# Nanobody mutations against a Clostridium XRE family regulator

The target was an XRE family transcriptional regulator from Clostridium, possibly a single domain of it.

Target sequence: MNNKIREFIKDKGLKASDVIKETGLSKSYFYDVMNCNSIPSLTNARKISSTIGVTLDELFPNKKKGE

Starting nanobody, numbered sequentially along the chain: QVQLQESGGGLVQAGGSLRLSCAASERTDSIKAMGWFRQGPGKEREFAAAIWLSDGSTYYADSVKGRFTISRDNDKNTVYLQMNSLKPDDTAVYYCAATNIAIRSLYNEAKYYAYWGQGTQVTVSS

Computed backbone of the complex, before any changes:
């Protein structure tokens, strides 16, 4: 599942370390999610999106139909 | 789109008290914190106080600790700044601000506040 976590962190001038701390997620898990090596639960995806201040749909955009 | 409207500014004697209010134009769950910044004559804008809407946690600049109190109403659309023991150095335009970023360590960073009021003048006479 593609995501925009890295882009939003960069565009908002945030540090990944601050986001990780505030979400309460482990560093390794957070990077696995950000690098598309793990698919987060809905609960964890919502923690990340609310911390960064974006909607879940913005953070994990839907795949286009038939692709 | 959140719009913020301040009220309660004015002229007050040194040692006096004043209460500022800031009302958000819409209910929105995306707002994580609200706060107050101020800008005195010839000075840069500085942080005064903030409140986290999820748990009511408060943060204050050292220059106002013990004299100012930030609070919120029960439905979280309005925050208040109670300013006691006012000094002439407290003279400033006071701005209400709000952020949708849920990173508590950024509470005093104006650039992470997305929504701003127009400001209300507070003048403290000697």
């Amino acid at each position: 599942m593609n995501n925009k976590i890295r882009e939003f962190i960069k565009d908002k001038g945030l540090k990944a370390s601050d986001v990780i701390k505030e979400t309460g997620l482990s560093k390794s898990y957070f990077y696995d999610v950000m690098n598309c090596n793990s698919i987060p639960s809905l609960t964890n995806a919502r923690k990340i999106s609310s911390t960064i201040g974006v909607t879940l749909d913005e953070l994990f955009p839907n795949k286009k139909k038939g692709e | 789109q959140v719009q913020l409207q301040e009220s309660g500014g004015g002229l007050v004697q040194a040692g006096g008290s004043l209460r500022l209010s800031c009302a958000a134009s819409e209910r929105t769950d995306s707002i994580k914190a609200m706060g107050w910044f101020r800008q005195g004559p010839g000075k840069e804008r500085e942080f005064a106080a903030a409140i986290w809407l999820s748990d009511g946690s408060t943060y204050y600049a050292d220059s106002v600790k013990g004299r100012f109190t930030i609070s919120r109403d029960n439905d979280k659309n309005t925050v208040y700044l109670q300013m006691n023991s006012l000094k002439p150095d407290d003279t400033a335009v006071y701005y209400c601000a709000a952020t949708n970023i849920a990173i508590r360590s950024l509470y005093n960073e104006a650039k992470y506040y997305a929504y701003w009021g127009q400001g209300t003048q507070v003048t403290v006479s000697s």

Every structure and outcome here was predicted by computation, and none rests on a binding measurement.

## L106F

L106F, in the nanobody's CDR3, was expected to hurt binding relative to the starting design. Leu106 had only grazed the target's Leu14, and with phenylalanine there the complex could not be modelled reliably. An aromatic ring alone apparently did not suit this spot.

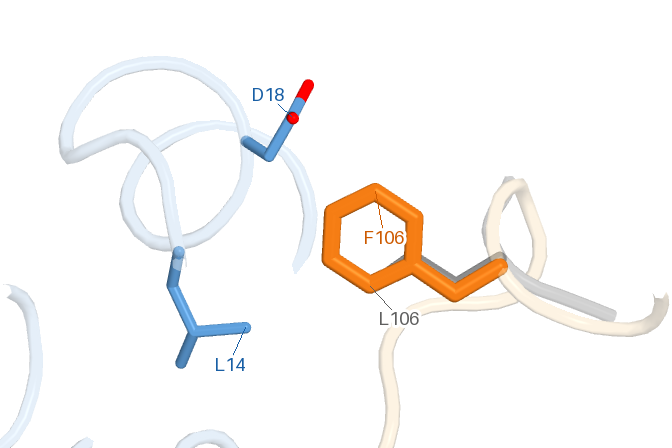
L106F is shown near the target's Leu14 and Asp18, with the old side chain gray, the new one orange and target residues blue. The close-ups each come from a single predicted structure, whose polar contacts are dashed; a bond that most other predictions lack is treated as absent in the text.

## I101Q

The CDR3 mutation I101Q was also expected to hurt. Ile101 had rested against the target's Leu14, whereas the glutamine mutant had no dependable binding arrangement. A polar amide was probably a poor partner for that hydrophobic side chain.

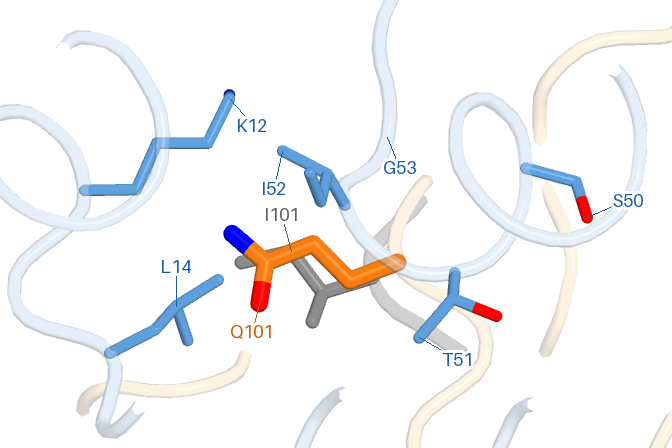
I101Q is shown with the target's Lys12, Leu14 and Ser50 to Gly53.

## I101F and A102F

Together, I101F and A102F were expected to hurt. Beside Ile101 and its contact with the target's Leu14, the nanobody's Ala102 had lain against the target's Thr51, sharing a backbone-to-backbone hydrogen bond with it. The mutant's placement was uncertain, and neither phenylalanine could be blamed individually.

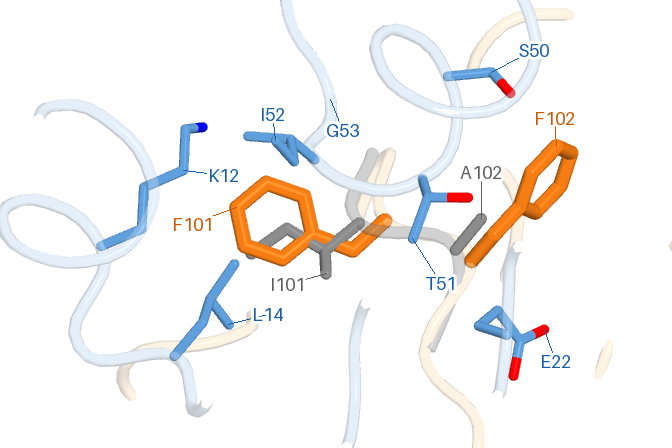
I101F and A102F are shown with the target's Leu14, Glu22 and Thr51.

## A102P

For A102P, the expectation was that it would hurt binding. No trustworthy complex emerged. Proline lacks an amide hydrogen and restricts the backbone, so it may have disrupted the hydrogen bond that Ala102 had made with the target's Thr51.

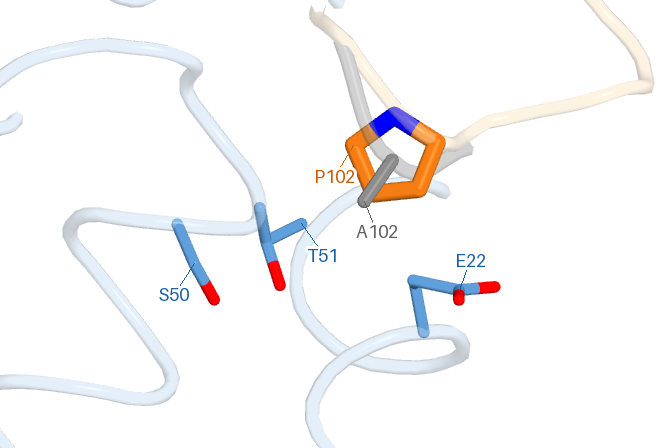
A102P is shown with the target's Glu22, Ser50 and Thr51.

## I103S

I103S, again in CDR3, was expected to hurt badly. Ile103 had nestled among the target's Leu14, Asp18, Val19 and Thr51, and the serine mutant could not be placed with confidence. Small, polar serine presumably left this largely nonpolar patch uncovered.

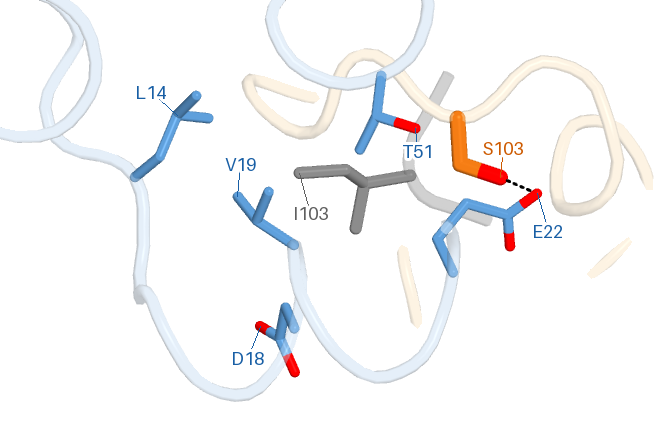
I103S is shown with the target's Leu14, Asp18, Val19 and Thr51.

## L106I

L106I was expected to make little difference, and the starting design remained the current lead. Leucine's light touch on the target's Leu14 gave way to no consistent contact, so little was lost there. The nanobody's Arg104 also lost its salt bridge and backbone hydrogen bond to the target's Glu22, at no evident cost.

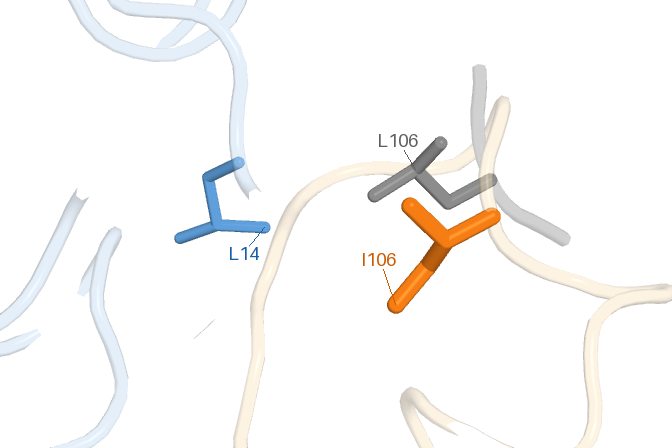
L106I is shown beside the target's Leu14.

## L106Y

L106Y was expected to help greatly, and this mutant became the current lead. Where leucine had scarcely reached the target, tyrosine packed against its Leu14 and Asp18 and hydrogen-bonded to both Asp18 and the backbone of Lys15. The nanobody's Arg104 gave up its backbone hydrogen bond to the target's Glu22.

Phenylalanine had offered the same ring without benefit, so the hydroxyl was the likely difference. Tyrosine can cover a nonpolar surface while satisfying polar groups at its edge.

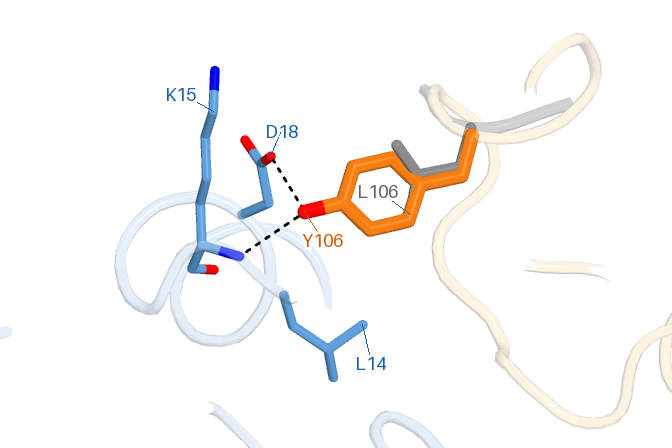
L106Y is shown with the target's Leu14, Lys15 and Asp18.

## Y112W

On the Tyr106 lead, the CDR3 mutation Y112W was expected to hurt substantially. Tryptophan kept Tyr112's packing against the target's Gly13 and Leu14 but lost its hydrogen bond to the Gly13 backbone. That bond seemed to matter more than a larger ring, even though the nanobody's Arg104 regained its backbone hydrogen bond to the target's Glu22.

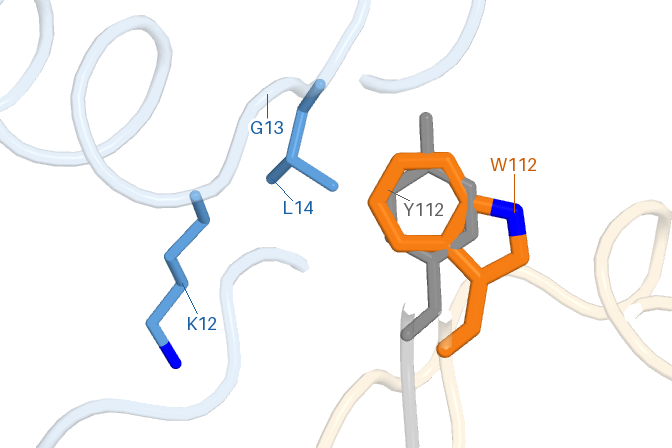
Y112W is shown with the target's Lys12, Gly13 and Leu14.

## K32D and N100E

Pairing K32D in CDR1 with N100E in CDR3 was expected to hurt severely. In the current lead, Lys32 brushed the target's Ser50, while Asn100 sat against the target's Gly53 and hydrogen-bonded to its backbone. The more acidic mutant gave no reliable complex, and the effects of its two mutations could not be separated.

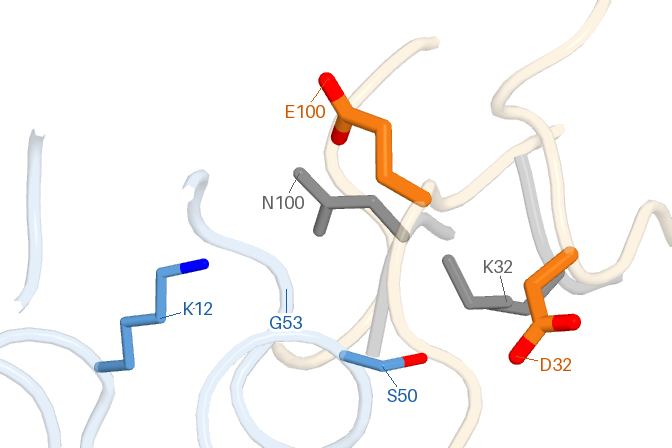
K32D and N100E are shown near the target's Lys12, Ser50 and Gly53, with the mutant laid onto the earlier design's pose.

## I103V and Y106Q

I103V with Y106Q was expected to hurt a great deal. No convincing arrangement replaced the contacts of Ile103 and Tyr106 around the target's Leu14 and Asp18. Valine is a carbon smaller than isoleucine, and glutamine can hydrogen-bond but has no ring, so either could have thinned the packing.

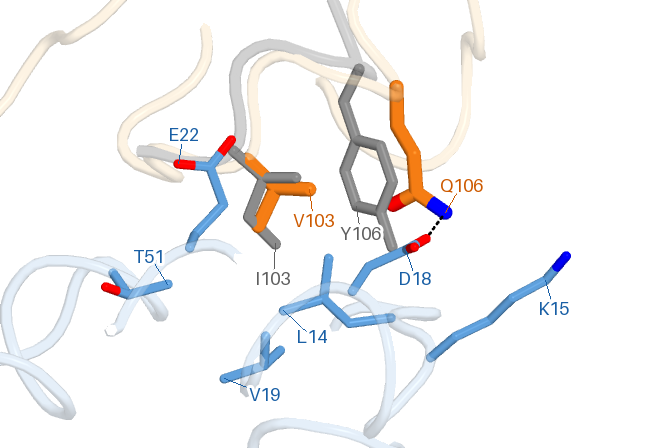
I103V and Y106Q are shown with the target's Leu14, Lys15, Asp18, Val19 and Thr51.

## A102G

A102G was expected to help, and it joined Tyr106 in the current lead. Glycine gave up alanine's packing against the target's Thr51 but preserved the hydrogen bond between their backbones. The methyl group was evidently dispensable, although the contacts did not explain the gain.

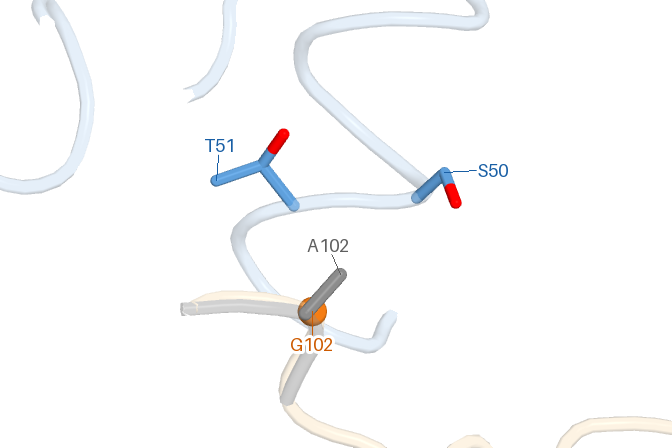
A102G is shown with the target's Ser50 and Thr51.

## K32T and I101M

Against the new lead, K32T plus I101M was expected to hurt considerably. Lys32 had lain against the target's Ser50, but threonine made no lasting contact. Methionine abandoned Ile101's partner, the target's Leu14, and only skimmed Ser50 through Gly53. Either loss could have been responsible, and a regained salt bridge from the nanobody's Arg104 to the target's Glu22 did not compensate.

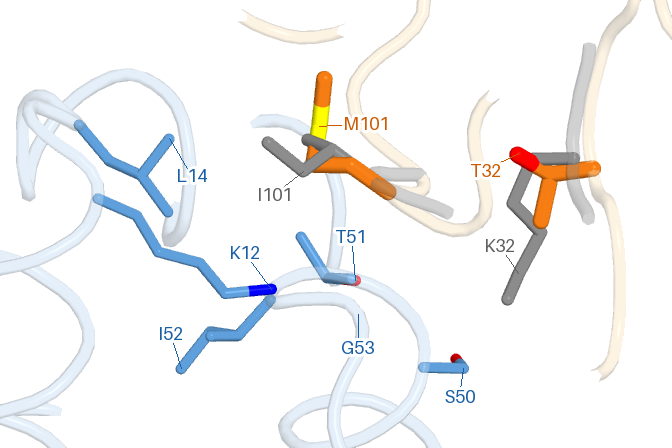
K32T and I101M are shown with the target's Leu14 and Ser50 to Gly53.

## Y106R

The mutation Y106R was expected to hurt sharply. Arginine formed a salt bridge with the target's Asp18, but it brought positive charge close to the target's Lys15 and lost tyrosine's packing and its hydrogen bond to the Lys15 backbone. The nanobody's Ile103 also slipped off the target's Val19. Repulsion and poorer packing probably outweighed the new charge pair.

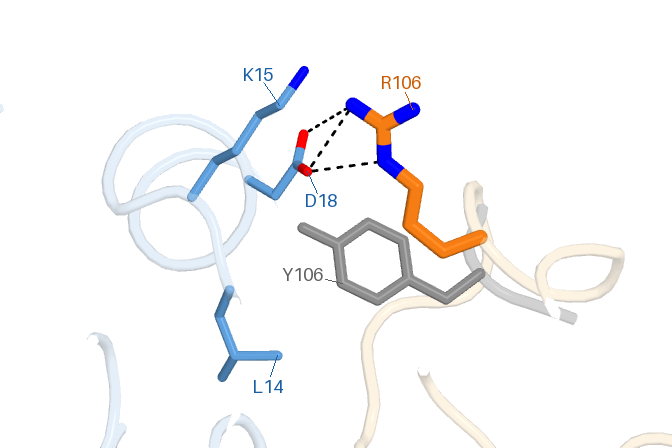
Y106R is shown with the target's Leu14, Lys15 and Asp18.

## G102L and Y112L

In combination, G102L and Y112L were expected to hurt heavily. Leu102 retained the backbone bond to the target's Thr51. Leu112 still touched the target's Leu14 but lost both the packing and the hydrogen bond at Gly13. Elsewhere, the nanobody's Ile103 left the target's Asp18, while Arg104 regained its salt bridge to Glu22. The loss at Gly13 echoed Y112W, though this mutant did not isolate it.

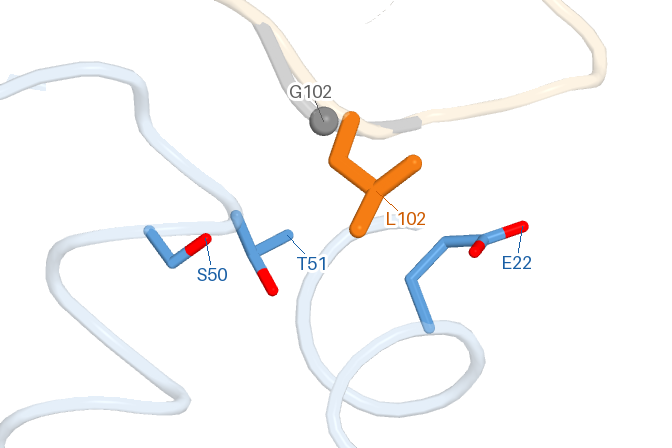
G102L is shown with the target's Glu22, Ser50 and Thr51.

## G102K

G102K was expected to hurt relative to the current lead. Lysine kept glycine's backbone bond to the target's Thr51 and added packing against Thr51 and Glu22, without forming a salt bridge. These extra contacts did not account for the decline.

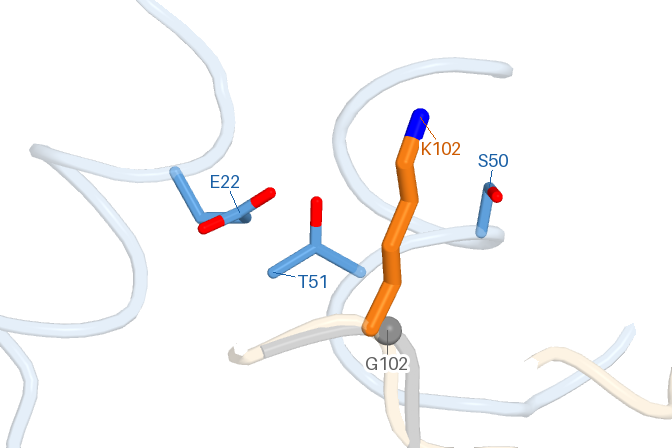
G102K is shown with the target's Glu22, Ser50 and Thr51.

## N100E and G102Y

N100E together with G102Y was expected to help, and the pair was carried forward. Glu100 stayed against the target's Gly53 but lost asparagine's hydrogen bond there. Tyr102 kept the backbone bond to the target's Thr51 and added packing against Glu22.

Elsewhere, the nanobody's Lys32 gained a hydrogen bond to the backbone of the target's Ser50, Ile101 reached the target's Lys12, and Arg104 recovered its backbone hydrogen bond to Glu22. This suggested a better fit across the interface, though neither mutation could be credited alone.

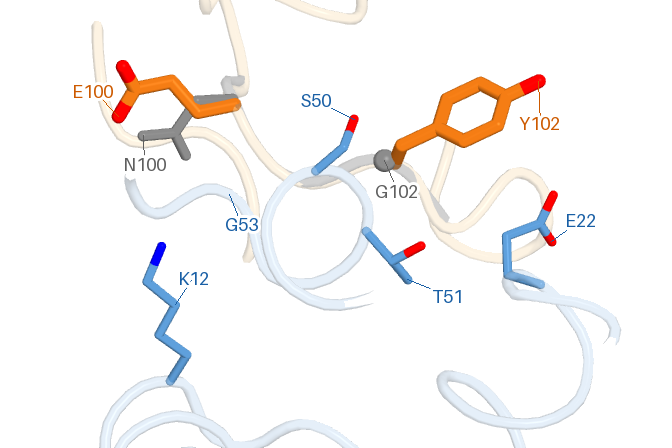
N100E and G102Y are shown with the target's Lys12, Glu22, Ser50, Thr51 and Gly53.

## The resulting design

The best design overall carried N100E, A102Y and L106Y. It ranked far above the starting nanobody, and its predicted interface was a confident one.

Final sequence: QVQLQESGGGLVQAGGSLRLSCAASERTDSIKAMGWFRQGPGKEREFAAAIWLSDGSTYYADSVKGRFTISRDNDKNTVYLQMNSLKPDDTAVYYCAATEIYIRSYYNEAKYYAYWGQGTQVTVSS

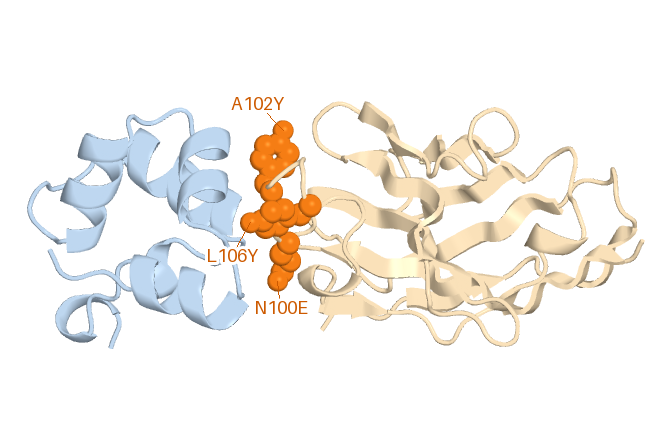
The whole final complex is shown with the target pale blue, the nanobody pale orange and the side chains that differ from the start as orange spheres.

## What this target wants from a binder

The predictions favored an interface carried by CDR3 and gathered around the target's Leu14. The nanobody's Ile101 and Ile103 supplied branched hydrophobic packing, with Ile103 also covering the target's Asp18, Val19 and Thr51. Tyrosines at 106 and 112 combined packing with hydrogen bonds, the first to the target's Asp18 and Lys15 backbone, the second to its Gly13 backbone.

At nanobody position 102, the backbone bond to the target's Thr51 was common to every lead, but side-chain size gave no simple rule: glycine was favored over alanine, and tyrosine did well alongside Glu100. Lys32 in CDR1 was best retained beside the target's Ser50, although it was only changed in double mutants. The salt bridge from Arg104 to the target's Glu22 was present in the final design but did not track the outcomes.

The predictions argued against polar replacements at nanobody positions 101 and 103, proline or lysine at 102, phenylalanine or arginine at 106, and any side chain at 112 that gave up the hydrogen bond to the target's Gly13.